The target was the carrier domain of the non-reducing polyketide synthase ausA from Penicillium brasilianum.

Target sequence: SSNGDDLRTVQAMLSELLGIPTSEIPASASLADVGVDSLMNTEVLSEIKNRFQVVITKSELTAIEDVGALVQRIFPGR

Starting nanobody, numbered sequentially along the chain: QVQLQESGGGLVQAGGSLRLSCAASGRITRFYQMGWYRQAPGKERELVATIRIGGSTNYADSVRGRFTIARDNAKNTVYLQMNSLNPEDTAVYYCNALRYDYRTGTFDDYWGQGTQVTVSS

Predicted complex (target, then binder):
């Protein structure tokens, strides 16, 4: 799949979890600004594991600057 | 399943203050927008204030400068601080939340049962 497809896949997951339109989740958006904070970390990490079989630690997630960086962590080498 | 429960209403003298709270319970922990509406007897329900997940707020002209909306994501709660109350603020105040449904491309509305605010002269 293309980098654009990977982005759209992650945006869809976040839209489903956070209840916000994908237009509010551009690659440049910080995770905190879209609602991924300490309260949401466990649910986000669980969903990433369930959907993509990728294990990300809580400390890794807090170090990820924006949605684009999250996409790269889930789909590396794209 | 989501339930919105308002609290903090009551009787207050003109010039006084009240703080309304609305707690969301259930599986859903995030909403795109939360807010307050009010309805006085014989009148249509009107917007009072809204706050979006990114922090952007909106107020009706009649309450601007007197009311402040805030949300506490850790408690899944939205607040309305109401200062300088006057009898025209007397109404049932309803909590409202909007959540985007990706599958349908539409917003789902959630409403509380309302809390009475009565401002005596």
């Amino acid at each position: 799949s293309s980098n654009g497809d990977d982005l759209r896949t992650v945006q869809a997951m976040l839209s489903e979890l956070l209840g916000i339109p994908t237009s509010e989740i551009p690659a440049s958006a910080s995770l905190a600004d879209v609602g991924v904070d300490s309260l949401m970390n466990t649910e986000v990490l669980s969903e990433i594991k369930n959907r993509f079989q990728v294990v990300i630690t809580k400390s890794e997630l807090t170090a990820i600057e924006d949605v684009g960086a999250l996409v790269q962590r889930i789909f590396p080498g794209r | 399943q989501v339930q919105l429960q308002e609290s903090g209403g009551g009787l207050v003298q003109a010039g006084g203050s009240l703080r309304l709270s609305c707690a969301a319970s259930g599986r859903i922990t995030r909403f795109y927008q939360m807010g307050w509406y009010r309805q006085a007897p014989g009148k249509e329900r009107e917007l009072v204030a809204t706050i979006r997940i990114g922090g952007s707020t909106n107020y009706a002209d009649s309450v601007r400068g007197r009311f402040t909306i805030a949300r506490d994501n850790a408690k899944n709660t939205v607040y309305l601080q109401m200062n300088s109350l006057n009898p025209e603020d007397t109404a049932v105040y309803y909590c409202n939340a909007l959540r985007y449904d990706y599958r349908t491309g539409t917003f789902d509305d959630y409403w509380g049962q309302g809390t009475q605010v009565t401002v005596s002269s």

All structures and outcomes were computed predictions, and none was tested experimentally.

Round 1 introduced Asp101Glu in the binder's CDR3, and the modelled interface improved. Neither acidic side chain held a steady contact with the target, and neighboring Tyr100 stopped packing against target Gly19, so the contacts did not explain the gain. The mutation was carried forward.

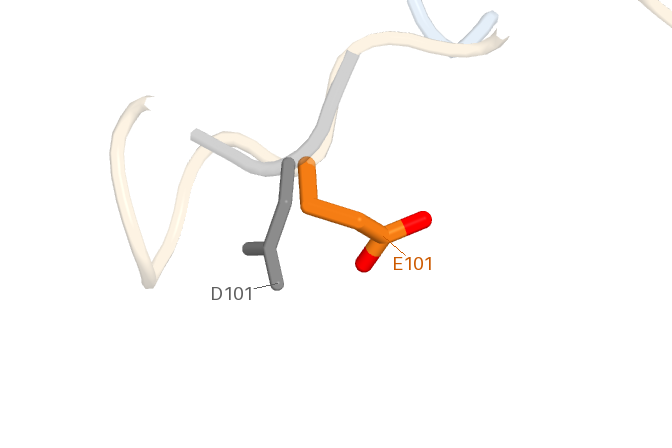
Asp101Glu, with the old side chain gray and the new one orange; target residues, blue in the close-ups, are too distant to appear here. Throughout, dashed lines are the polar contacts of just the one model drawn; the text follows the consensus of the predictions, so the two can differ.

In round 2, Tyr102Glu in CDR3 was computed to be highly unfavorable. The tyrosine had lain against target Ala12, Ser15, Glu16 and Thr22, all helical residues, whereas the variant could not be docked reliably. Removing the ring and placing a negative charge near Glu16 probably both counted against it.

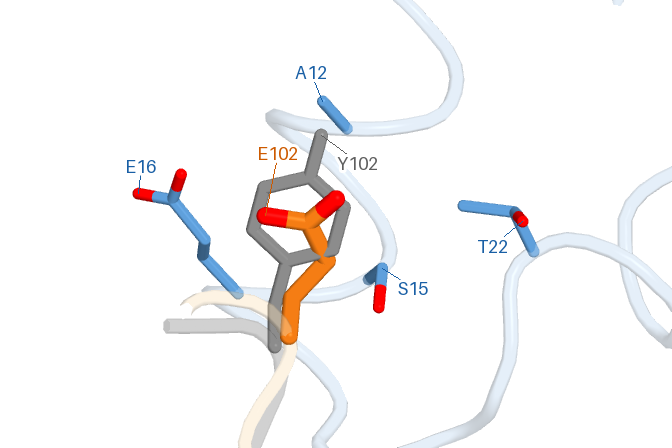
Tyr102Glu with target Ala12, Ser15, Glu16 and Thr22.

Round 3 combined Thr104Arg and Asp109Glu in CDR3, and computed binding went up. Neither position engaged the target consistently before or after, leaving the gain unexplained and attributable only to the pair. Both mutations joined the running best.

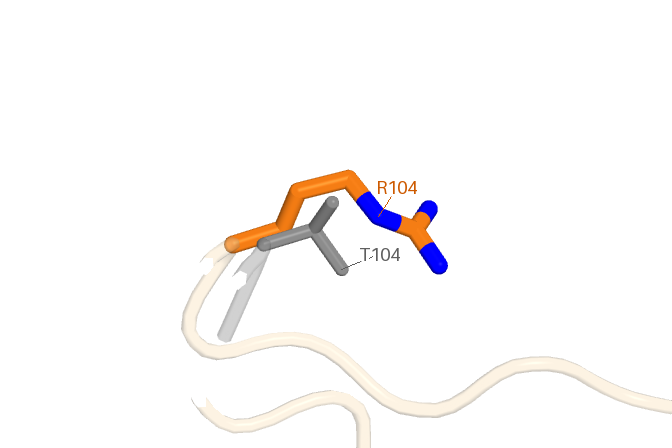
Thr104Arg, with no target residue near enough to draw.

Round 4 paired Arg99Gln with Tyr100Phe in CDR3, and the modelled interface deteriorated sharply. Arg99 had hydrogen-bonded to the backbone of target Glu16 and Leu17 and packed against Gly19; glutamine only grazed Gly19. Phe100 preserved the tyrosine's backbone hydrogen bond to Gly19 and its packing on the target's Gly19–Ile20–Pro21 loop. Elsewhere, binder Arg30 gained a backbone bond to target Leu18, while binder Tyr32 lost a hydrogen bond to target Glu24. Losing the arginine was a plausible cause, though neither mutation was tested alone.

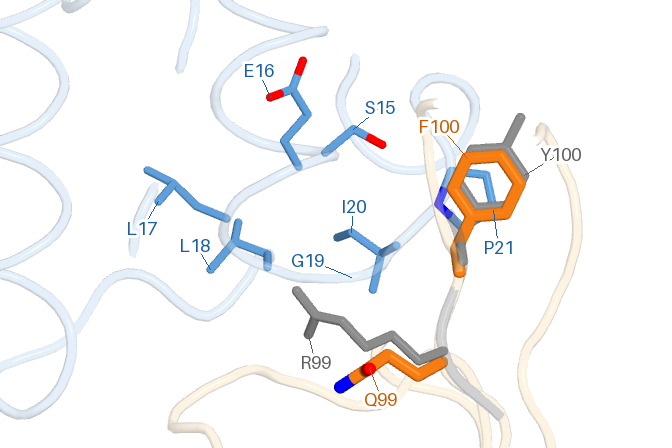
Arg99Gln and Tyr100Phe with target residues Ser15 through Pro21.

Tyr102His, in round 5, was predicted to be harmful. Histidine still rested on target Ala12, Ser15 and Glu16 but no longer reached Thr22, suggesting that the smaller ring covered too little of this patch.

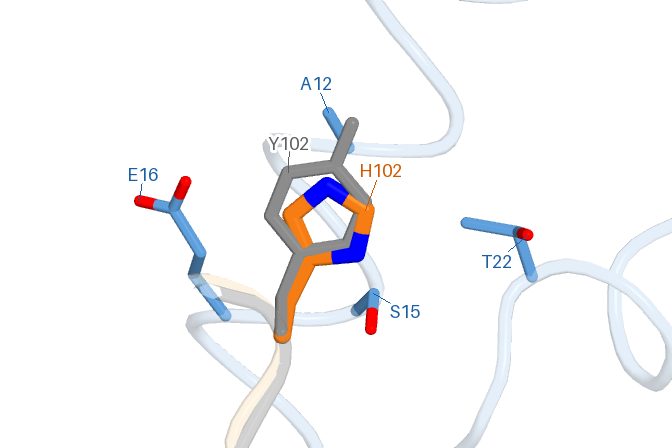
Tyr102His with target Ala12, Ser15, Glu16 and Thr22.

Round 6 made Tyr32Asp in CDR1 and Phe107Ile in CDR3, and computed binding fell steeply. Tyr32 had packed against target Ile20, Pro21 and Glu24 and hydrogen-bonded to Glu24, while Phe107 had also leaned on Pro21. No dependable pose emerged for the variant. Aromatic rings pack well against proline, and aspartate could repel Glu24, so either mutation might have been responsible.

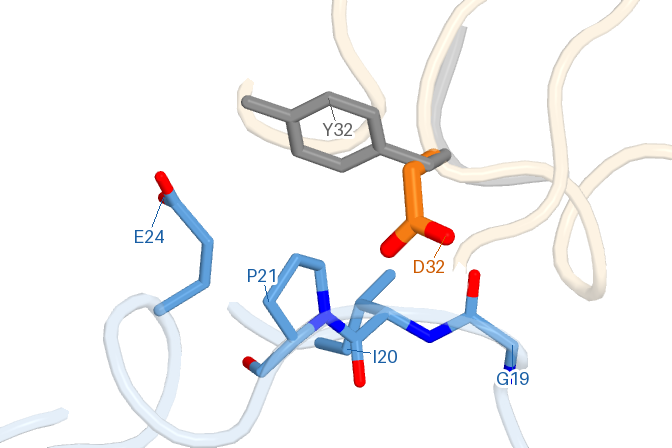
Tyr32Asp, overlaid on the earlier design's pose, with target Gly19, Ile20, Pro21 and Glu24.

In round 7, Tyr102Ile was computed to be unfavorable. Like histidine, isoleucine retained target Ala12, Ser15 and Glu16 but missed Thr22, and binder Arg99 lost its bond to the target's Leu17 backbone. Hydrophobicity alone apparently could not replace the tyrosine's reach.

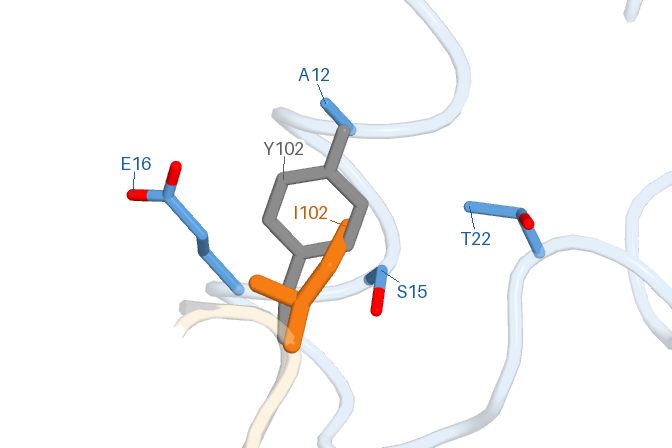
Tyr102Ile with target Ala12, Ser15, Glu16 and Thr22.

Round 8 tested Phe31Ile in CDR1 together with Tyr100Phe, a combination predicted to be very harmful. Phe31 had only brushed target Leu18, whereas Tyr100 had sat on the Gly19–Pro21 loop. The variant's placement was uncertain, so the contacts could not show whether the missing ring at 31 or the missing hydroxyl at 100 mattered more.

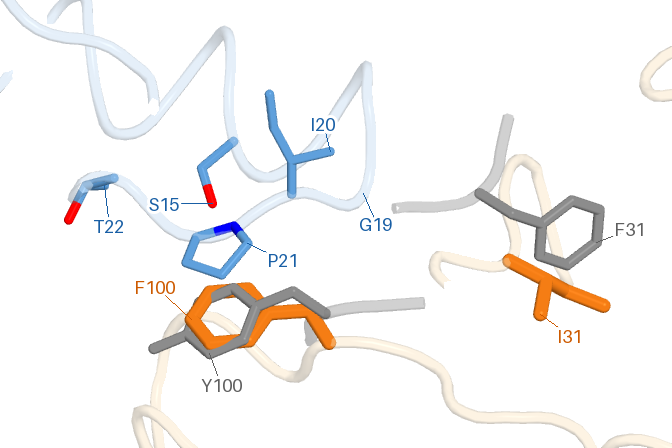
Phe31Ile and Tyr100Phe with target Ser15, Gly19, Ile20, Pro21 and Thr22.

With Gly54Lys in CDR2, round 9 left computed binding essentially unchanged. Glycine had made only glancing contact with target Asp33. Lysine formed a salt bridge with target Glu24 and a hydrogen bond to its backbone, but binder Tyr32 lost its own bond to Glu24. The effects may have cancelled, and the mutation was not kept.

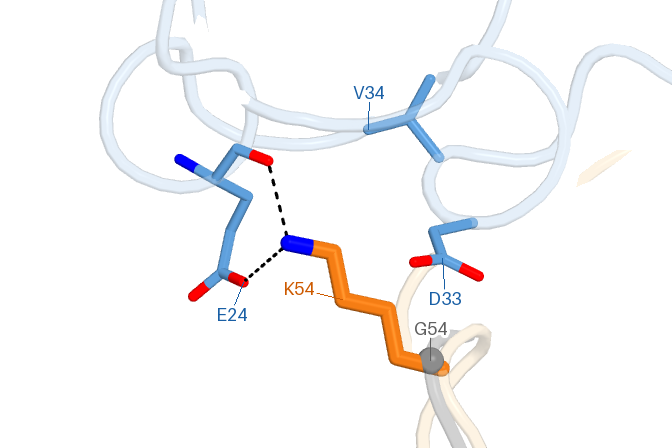
Gly54Lys with target Glu24, Asp33 and Val34.

Round 10 introduced Tyr100Arg, and the modelled interface deteriorated severely. The tyrosine's packing and backbone bond along target Gly19–Pro21 gave way to an unresolved binding mode. A flexible, charged side chain was probably a poor match for this nonpolar loop.

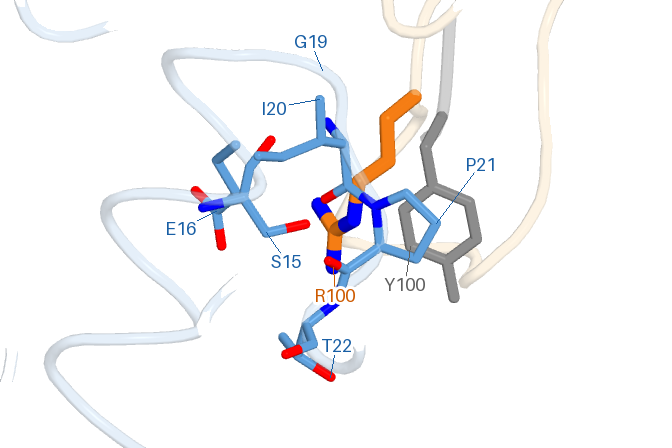
Tyr100Arg, overlaid on the earlier design's pose, with target Ser15, Glu16 and Gly19 through Thr22.

Arg103Lys in CDR3, tested in round 11, was predicted to be harmless but no help. Arginine had formed a salt bridge with target Glu16 while lying near the similarly charged target Arg51. Lysine scarcely reached Glu16 and avoided Arg51, so lost attraction may have been offset by relieved repulsion. Arg103 was retained.

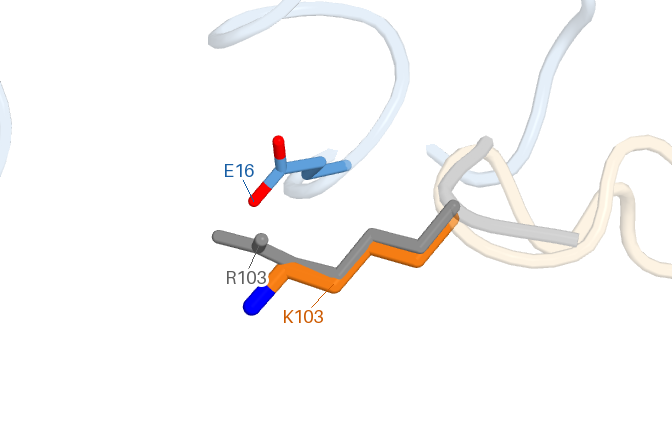
Arg103Lys with target Glu16.

In round 12, Tyr32Lys sent computed binding far down. Lysine still packed against target Ile20, Pro21 and Glu24 and replaced the hydrogen bond to Glu24 with a salt bridge, while binder Arg99 lost its bond to target Leu17. Complementary charge apparently did not make up for the broad, rigid face of the ring.

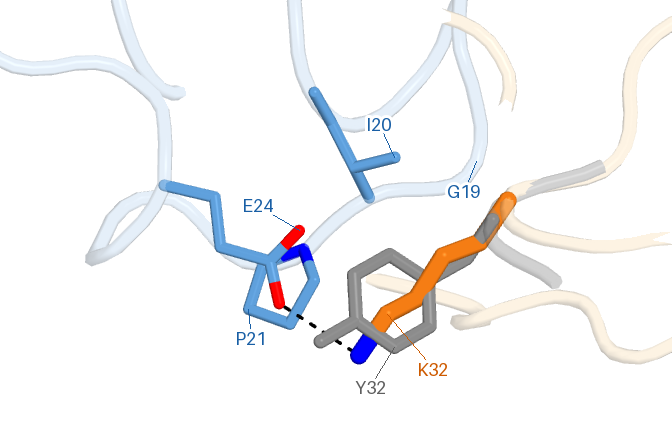
Tyr32Lys with target Gly19, Ile20, Pro21 and Glu24.

Round 13 tried Tyr102Thr, which was computed to be strongly unfavorable. Threonine packed against target Ser15 and Glu16 and hydrogen-bonded to Ser15 and the Glu16 backbone, but gave up Ala12 and Thr22. Together with the earlier substitutions here, this suggested that covering the patch mattered more than adding polar bonds.

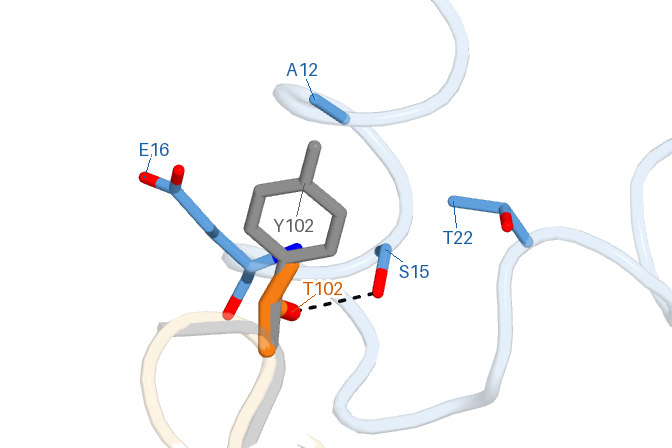
Tyr102Thr with target Ala12, Ser15, Glu16 and Thr22.

Round 14 combined Tyr100Leu and Arg103Phe, and the modelled interface deteriorated greatly. Leu100 kept the tyrosine's contacts with the target loop, while Phe103 packed on target Glu16 without a salt bridge. Binder Arg30 gained packing on target Gly35, but binder Tyr32 lost its hydrogen bond to Glu24, Arg99 its bond to Glu16, and Tyr102 its contact with Thr22. These scattered losses hinted at a shifted fit that could not be assigned to either mutation.

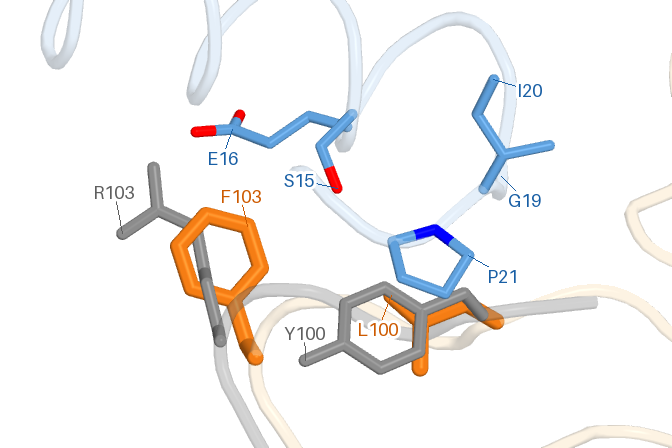
Tyr100Leu and Arg103Phe with target Ser15, Glu16, Gly19, Ile20 and Pro21.

Computed binding went down in round 15 with Arg30Lys in CDR1. Arginine had packed against target Leu18 and Met40 and formed a salt bridge with Asp37. Lysine kept Met40, lost Leu18 and paired with target Glu43 instead. Binder Arg27 picked up target Leu39, while Arg99 lost its bond to Leu17. The site seemed to favor arginine's flat guanidinium group over positive charge alone.

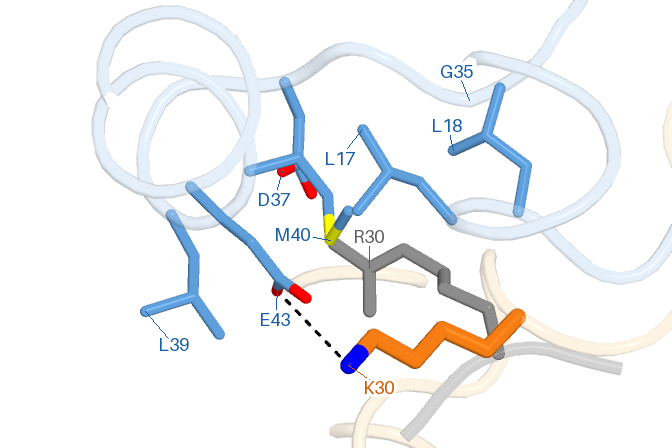
Arg30Lys with target Leu17, Leu18, Gly35, Asp37, Leu39, Met40 and Glu43.

Round 16 introduced Arg103Trp, which was computed to be roughly neutral. Tryptophan exchanged the salt bridge with target Glu16 for packing and a hydrogen bond to the same residue, and removed the like charge near target Arg51. The position appeared tolerant, and the running best stayed as it was.

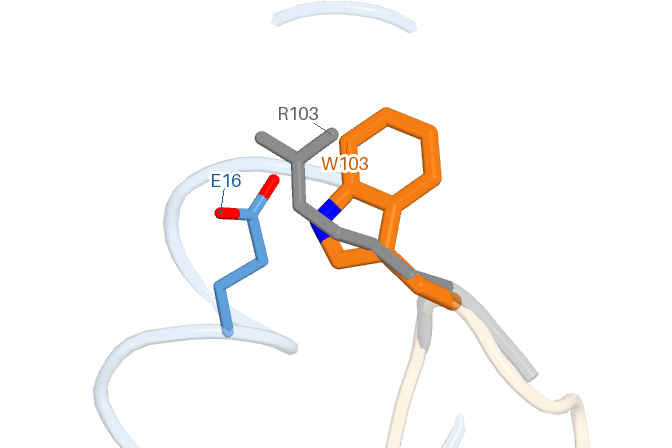
Arg103Trp with target Glu16.

In round 17, Ile53Phe in CDR2 was predicted to be helpful. Isoleucine had packed against target Gly35, whereas phenylalanine lay against Ile20, Glu24 and Val34. Binder Tyr32 lost its hydrogen bond to Glu24 and Arg99 its bond to Leu17, but the broader, largely hydrophobic packing probably outweighed these losses. The mutation was kept.

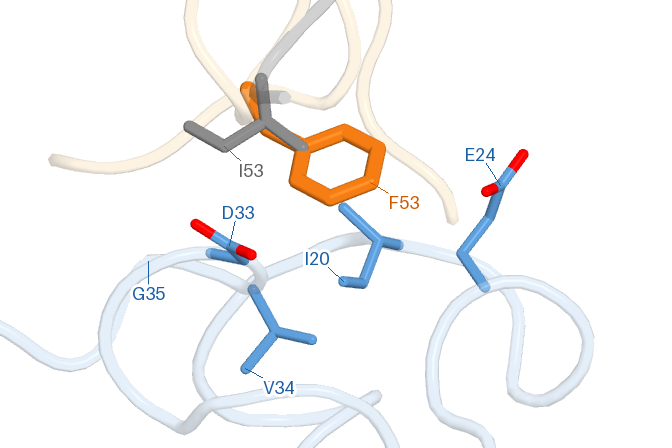
Ile53Phe with target Ile20, Glu24, Asp33, Val34 and Gly35.

The best design overall carried Ile53Phe, Asp101Glu, Thr104Arg and Asp109Glu. Its interface was modelled with confidence and was computed to be far more favorable than that of the starting nanobody.

Final sequence: QVQLQESGGGLVQAGGSLRLSCAASGRITRFYQMGWYRQAPGKERELVATIRFGGSTNYADSVRGRFTIARDNAKNTVYLQMNSLNPEDTAVYYCNALRYEYRRGTFDEYWGQGTQVTVSS

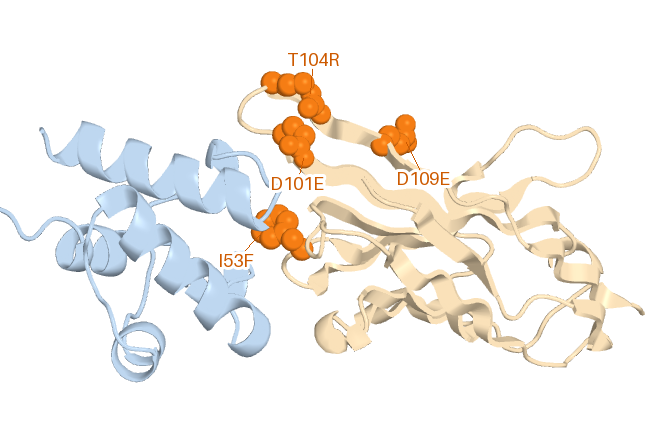
The final complex, with the target pale blue, the binder pale orange and side chains that differ from the start as orange spheres.

Overall, the predictions favored aromatic side chains around the target's Gly19–Pro21 loop: binder Tyr32 and Tyr100 on Ile20 and Pro21, Phe107 on Pro21, and Phe53 spanning Ile20, Glu24 and Val34. Binder Tyr100 also supplied a backbone hydrogen bond to Gly19, and Tyr102 covered the helical patch from Ala12 to Thr22. Arginine was preferred at binder position 30, against target Leu18, Met40 and Asp37, and probably at 99, against the Glu16 backbone, although the evidence for Arg99 and Phe107 came only from paired mutations. Binder position 103 tolerated lysine or tryptophan, and the gains from changes at 101 and the 104/109 pair had no explanation in direct contacts. The predictions argued against smaller or charged replacements for the interface tyrosines, especially acidic ones near target Glu16 or Glu24, and against trading ring packing for new salt bridges or hydrogen bonds.